Shaping a minibinder to the helices and strand edge of a TonB domain

This site poses two chemical problems at once. A strand edge offers backbone groups that need hydrogen-bond partners, while the neighbouring helices mix greasy side chains with polar and charged ones that are costly to bury unpaired. The target is a TonB C-terminal domain-containing protein from Lysobacter. All structures and effects here are computed, and none has been checked by experiment.

Target sequence: MKLPVAVLALLPLAGSAAGFDARMAQARAAIATREGYAYDLALVPAIHAAMVKCVPPGRAAARRADAFTLVASVDPAGQVGNVQVRPVTPLSLCFGRELDAMKLQPPPRRPRGAGPHPILVQVHDTF

Starting binder: DLKEELKRRAERLNARLEEEEYAGEKFYILIVEESSDGKRRRIIFIFDEKTGDEFVLVTEYEE

The predicted pose of the binder on its target:
């Protein structure tokens, strides 16, 4: 006989949490649209405000070890959610918390069922 | 003067310079865009006038 079917039938629901790289790709796709590009650029003042709260006073130049990437989502009301950072450092965690606590301007409308607007923040070392 | 230095840098980089204020903080942003092989890269330099801090944001996306 054969009943390996039960083993093969254990198709897990796809882990619905998008991986970090997949979320980066989704956010890049959003930025590639006219409305998404404008929204992403409009977030820069809020990003600056969050970063200023996390940078120690008197830093004239950031070290390269301060670089990080954040992915998150923004709902229609401007609430930030699902924050992930890479790498996890005191700076990236602080920035993630500060951004998560902010209410951002409403993002562009998305198709029904698409979920909240994906965002990407890639912070590099300063010069 | 920081603003004049950034204007010169913007000219050298063929970049856009913007003066911003948010939550009582004044800062400048310098926007550089590059294109290669159907992809665009946007580099944003943020210069905080009060603290002297500089932040750099880099984003790549399809044209």
């Amino acid at each position: 006989m054969k009943l390996p079917v039960a083993v093969l039938a254990l198709l897990p629901l796809a882990g619905s949490a998008a991986g970090f790289d997949a979320r980066m790709a989704q956010a890049r796709a959003a930025i590639a649209t006219r409305e998404g590009y404008a929204y992403d650029l409009a977030l820069v003042p809020a990003i600056h405000a969050a970063m200023v709260k996390c940078v120690p006073p008197g830093r004239a130049a950031a070290r390269r070890a301060d670089a990080f990437t954040l992915v998150a989502s923004v709902d229609p009301a401007g609430q930030v959610g699902n924050v992930q950072v890479r790498p996890v450092t005191p700076l990236s965690l602080c920035f993630g918390r500060e951004l998560d606590a902010m209410k951002l301007q409403p993002p562009p409308r998305r198709p029904r069922g698409a979920g909240p607007h994906p965002i990407l923040v890639q912070v590099h070392d300063t010069f | 003067d920081l603003k004049e230095e950034l204007k010169r840098r913007a000219e050298r980089l063929n970049a856009r310079l913007e003066e911003e204020e948010y939550a009582g903080e004044k800062f400048y942003i310098l926007i550089v865009e590059e294109s290669s092989d159907g992809k665009r890269r946007r580099i944003i330099f943020i210069f905080d006038e009060k603290t002297g801090d500089e932040f750099v944001l880099v984003t790549e996306y399809e044209e």

The binder's fourth strand pairs with target Gln122 and His124, and its sheet covers the helical surface around target Tyr37, Pro45 and His48. Every swap is in the binder, and each variant is compared with the parent, the best design so far.

The first variant combines tyrosine 22 to valine, glutamate 25 to valine and phenylalanine 55 to tryptophan, and is expected to reduce affinity. In the first strand, Tyr22 spans target Pro45, Ala46, Ala49 and Met102, whereas valine only grazes Pro45. In the fourth, the bulkier Trp55 reaches target Ala60 but leaves His48 and Val52. Either change could be responsible.

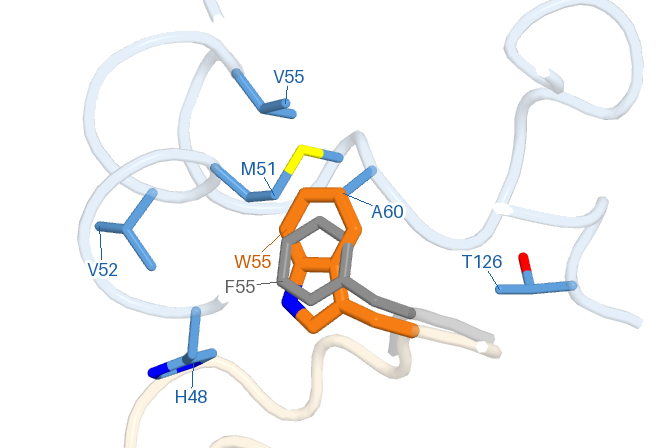
Phenylalanine 55 to tryptophan near target His48, Met51 and Val55, with the old side chain gray, the new one orange and target residues blue. Dashes in these pictures mark polar contacts in a single prediction; only those that persist from model to model count as bonds in the text.

Tyrosine 22 to isoleucine, glutamate 54 to asparagine and threonine 59 to tyrosine are together expected to reduce affinity sharply. The complex cannot be placed reliably, so the cause is unclear, though a large ring may not fit where Thr59 meets target Ile31.

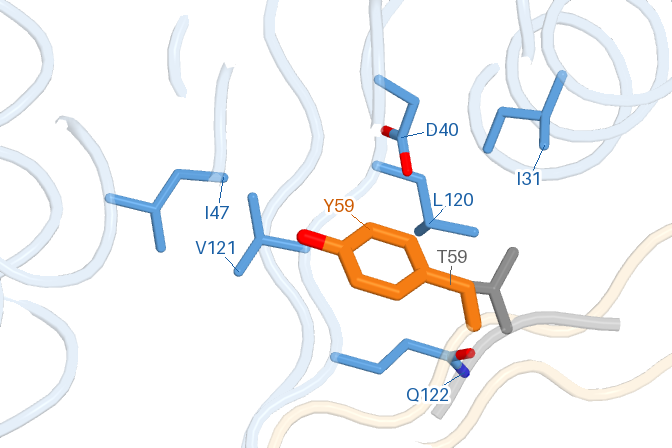
Threonine 59 to tyrosine, with target Ile31, Ile47 and Val121.

Pairing arginine 40 to phenylalanine with aspartate 53 to asparagine is expected to enhance affinity, and this becomes the parent. Asp53 only brushes target Arg59, while Asn53 hydrogen-bonds to the backbone of target Pro56, Gly58 and Arg59. An amide can donate hydrogen bonds that a carboxylate cannot, which may explain the gain. Position 40 has no lasting contact before or after.

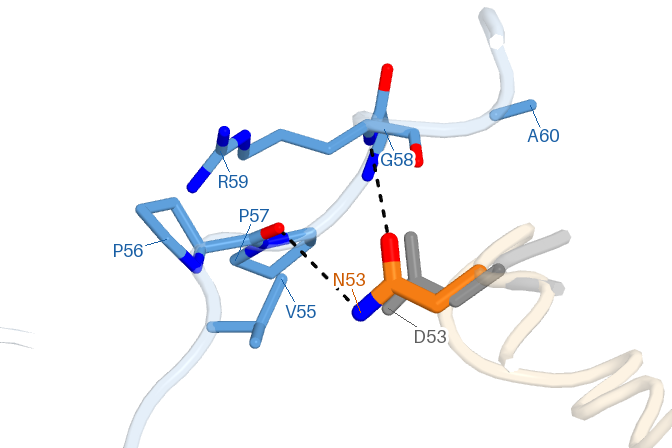
Aspartate 53 to asparagine, with target Pro56, Gly58 and Arg59.

With arginine 42 to tyrosine, aspartate 48 to serine and tyrosine 61 to glutamine, a steep fall in affinity is expected. No dependable bound arrangement emerges. The swaps remove Arg42's salt bridge to target Asp40, the carboxylate that hydrogen-bonds to target His48, and a ring lying on target Ile31, Ala32 and Tyr37. Their effects cannot be separated.

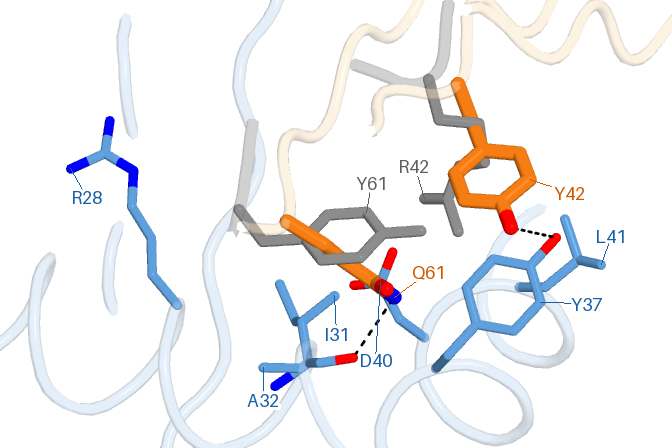
Tyrosine 61 to glutamine and arginine 42 to tyrosine, with target Ile31, Tyr37 and Asp40.

Tyrosine 61 to phenylalanine, alone, is expected to enhance affinity and is carried forward. This fourth-strand ring keeps target Ile31, Ala32 and Tyr37 and adds Arg28, while binder Phe40 now rests on target Tyr37. Shedding the hydroxyl probably lets the ring settle better into a largely nonpolar patch.

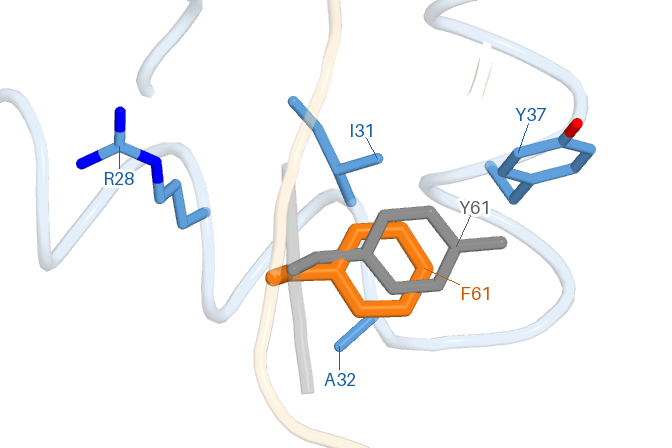
Tyrosine 61 to phenylalanine, with target Arg28, Ile31, Ala32 and Tyr37.

Glutamate 20 to phenylalanine plus valine 58 to alanine is expected to reduce affinity. Phe20 gains packing on target Pro45, and Ala58 retains its contacts with target Gln122 and His124, but binder Thr59 loses target Ile31. Alanine favors strands less than valine does, so the paired edge may loosen.

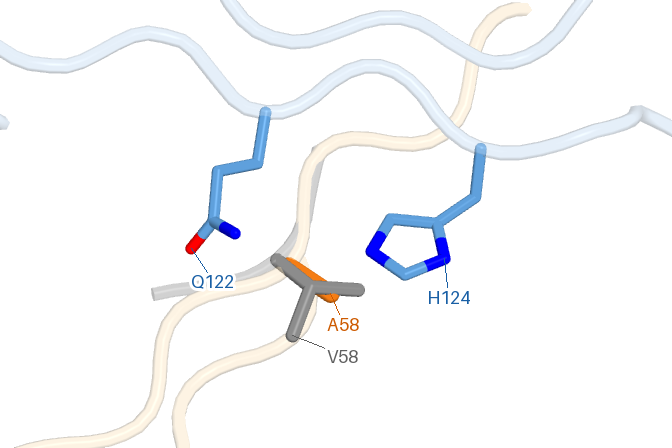
Valine 58 to alanine, with target Gln122 and His124.

For glutamate 20 to methionine, glutamate 25 to alanine and valine 56 to threonine, affinity is expected to hold steady, and the parent stays. Thr56, branched like valine, keeps the backbone bond to target His124. Met20 packs against target Pro45, perhaps offset as binder Ile44 and Phe55 lose target Val44 and Val55, respectively.

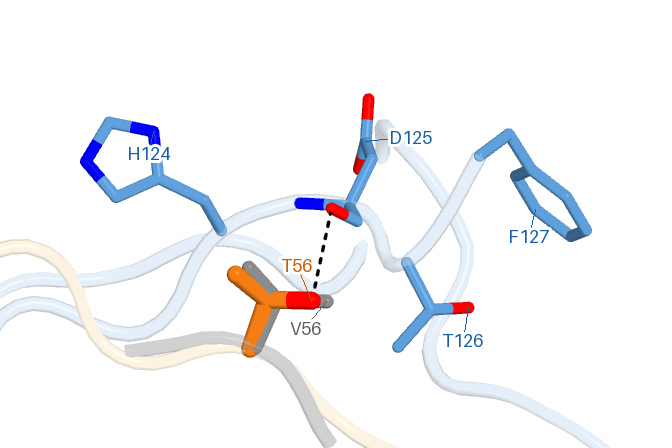
Valine 56 to threonine, with target His124 and Thr126.

On its own, phenylalanine 55 to histidine is expected to reduce affinity. Histidine still touches target His48 and Met51 but not Val55. A smaller, more polar ring seems ill suited to this greasy spot.

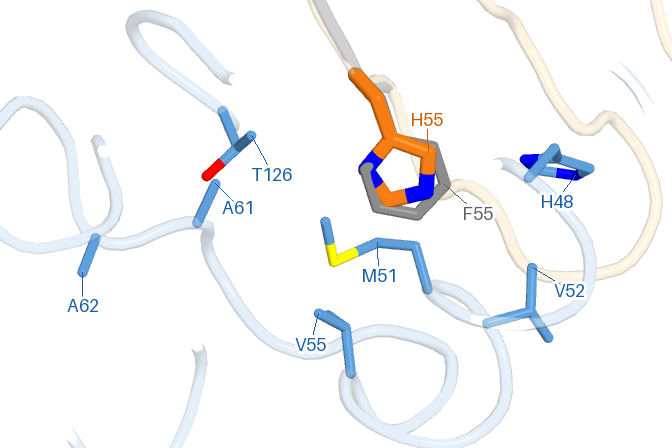
Phenylalanine 55 to histidine, with target His48, Met51 and Val55.

Glutamate 20 to methionine, phenylalanine 47 to isoleucine and valine 58 to isoleucine are jointly expected to enhance affinity, giving a new parent. The contacts explain little: Met20 only skims target Pro45, Ile47 has no stable partner, and Ile58 meets target Gln122 and His124 as valine does. Binder Glu54 picks up target Phe127, while several other contacts lapse.

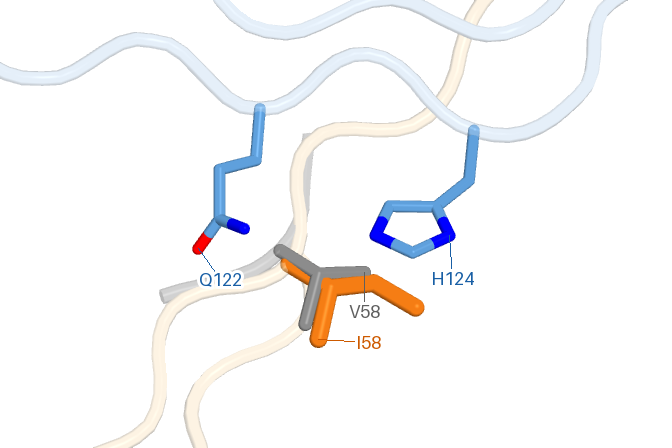
Valine 58 to isoleucine, with target Gln122 and His124.

Next come phenylalanine 27 to leucine, arginine 42 to isoleucine and glutamate 54 to aspartate, which are expected to reduce affinity greatly. Leu27 still covers target Pro45 and His48, but the shorter Asp54 misses target Phe127. In the third strand, Ile42 cannot form the salt bridge to target Asp40, and binder Phe40 and Phe61 both leave target Tyr37. Despite some new packing elsewhere, losing the arginine plausibly unsettles this end of the interface.

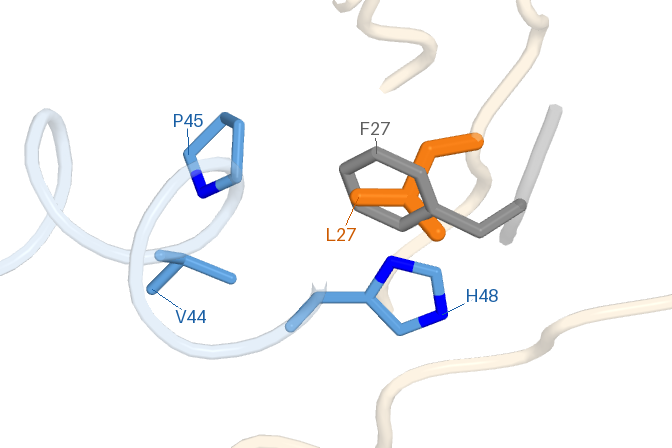
Phenylalanine 27 to leucine, with target Val44, Pro45 and His48.

A variant carrying tyrosine 22 to alanine, isoleucine 43 to threonine and valine 56 to isoleucine is expected to reduce affinity severely. Its bound position is too uncertain to read contacts from. Alanine cannot fill Tyr22's footprint, but Thr43 might also disturb the binder's fold, or Ile56 the strand pairing.

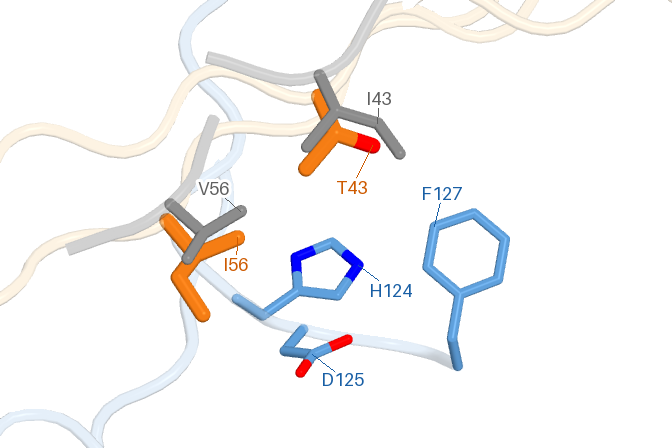
Valine 56 to isoleucine and isoleucine 43 to threonine, with target His124 and Phe127.

Lysine 26 to arginine is expected to leave affinity much the same and is not kept. This second-strand lysine scarcely reaches target His48, and arginine preserves the charge without finding a partner.

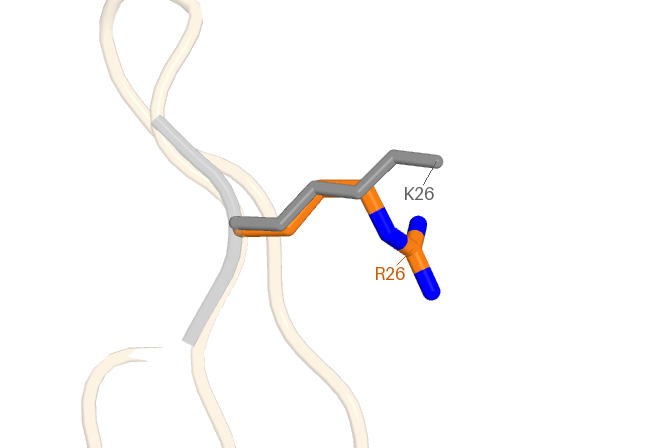
Lysine 26 to arginine, with no target residue near enough to draw.

Combining isoleucine 46 to valine, valine 56 to threonine and glutamate 62 to aspartate is expected to enhance affinity, and all three pass into the parent. In the third strand, Val46 gives up target Val44 but keeps His48. Thr56 adds packing on target His124, and Asp62 sits clear of the target. Binder Arg42, Phe55 and Leu57 gain target Leu41, His48 and Val44, respectively. The smaller valine may let the sheet sit closer, though no variant isolates it.

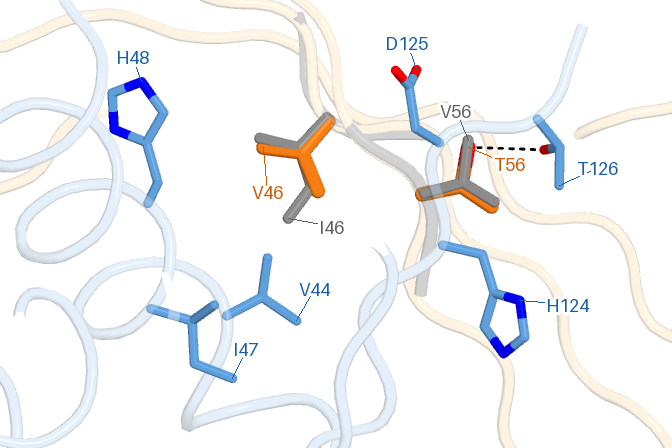
Valine 56 to threonine and isoleucine 46 to valine, with target Val44, His48 and His124.

Little change in affinity is expected from tyrosine 22 to leucine with alanine 23 to aspartate, so the parent stands. Leu22 keeps only target Pro45, and loop residue 23 remains unengaged. Tyrosine's wider reach therefore seems dispensable here, and the earlier losses cannot be pinned on position 22 alone.

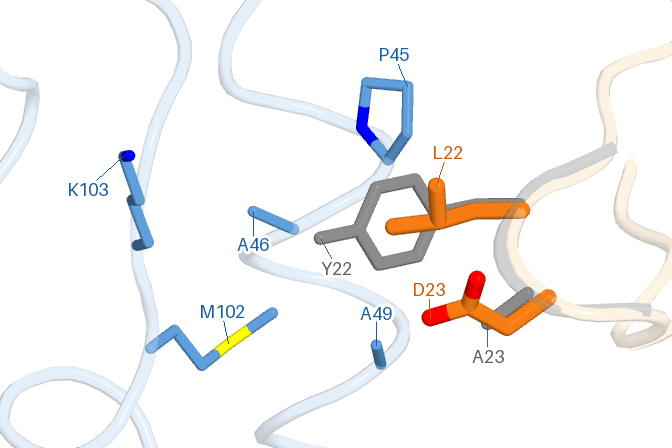
Tyrosine 22 to leucine and alanine 23 to aspartate, with target Pro45, Ala49 and Met102.

Phenylalanine 45 to valine with isoleucine 58 to serine is expected to be roughly neutral for affinity and is not adopted. Position 45 has no firm contact either way. Ser58 keeps the backbone bond to target Gln122 and trades packing on His124 for a hydrogen bond, which may compensate.

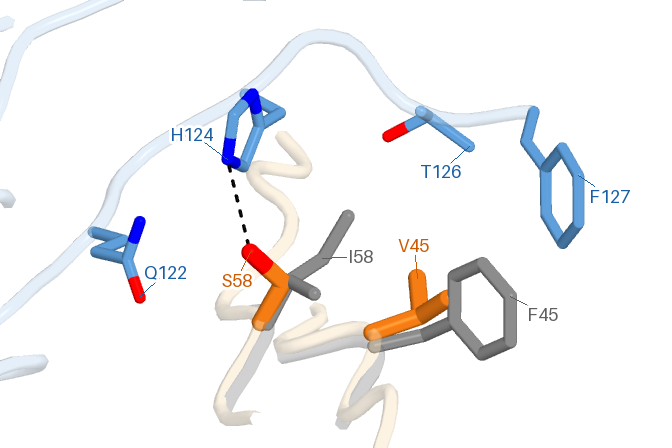
Isoleucine 58 to serine and phenylalanine 45 to valine, with target Gln122, His124 and Phe127.

Isoleucine 29 to serine, glutamate 33 to glutamine and isoleucine 58 to valine are expected to reduce affinity. Each keeps its contacts, including Gln33's hydrogen bond to target Tyr37, yet binder Phe40 loses that tyrosine and binder Glu60 loses its backbone bond to target Arg28. The cause may be indirect, such as a shift in the sheet.

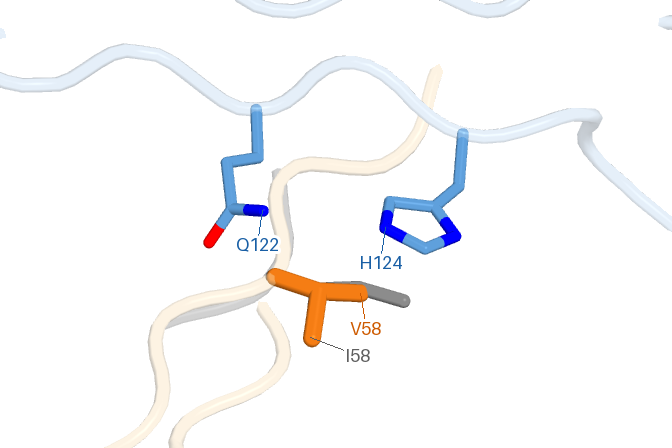
Isoleucine 58 to valine, with target Gln122 and His124.

The best design overall is the parent last updated at positions 46, 56 and 62. It also carries Met20, Phe40, Ile47, Asn53, Ile58 and Phe61. Its interface is confidently modelled, although Asn53's hydrogen bonds no longer feature, and its predicted affinity is far above the starting binder's.

Final binder: DLKEELKRRAERLNARLEEMEYAGEKFYILIVEESSDGKFRRIIFVIDEKTGNEFTLITEFDE

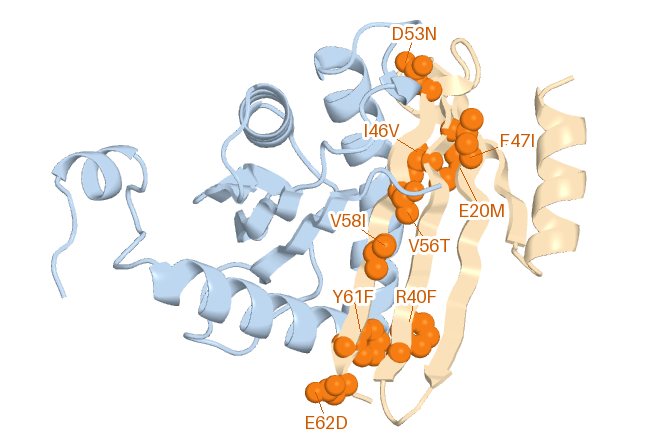
The final complex, with the target pale blue, the binder pale orange and side chains that differ from the start as orange spheres.

The predictions favor a binder that pairs its backbone at positions 56 and 58 with target His124 and Gln122, using threonine at 56 and isoleucine, or possibly serine, at 58. They favor phenylalanine at binder position 55 against target Met51, and at 61 against target Ile31, Ala32 and Tyr37. Binder Leu57, Phe27 and a tyrosine or leucine at 22 supply further packing along the target's Val44 to Ile47 stretch. The polar links worth keeping are binder Arg42 to target Asp40 and binder Asp48 to target His48. The predictions disfavor histidine at 55 and, on the weaker evidence of combined swaps, tryptophan at 55, tyrosine at 59, alanine or branching next to the backbone at 22, and replacing Arg42.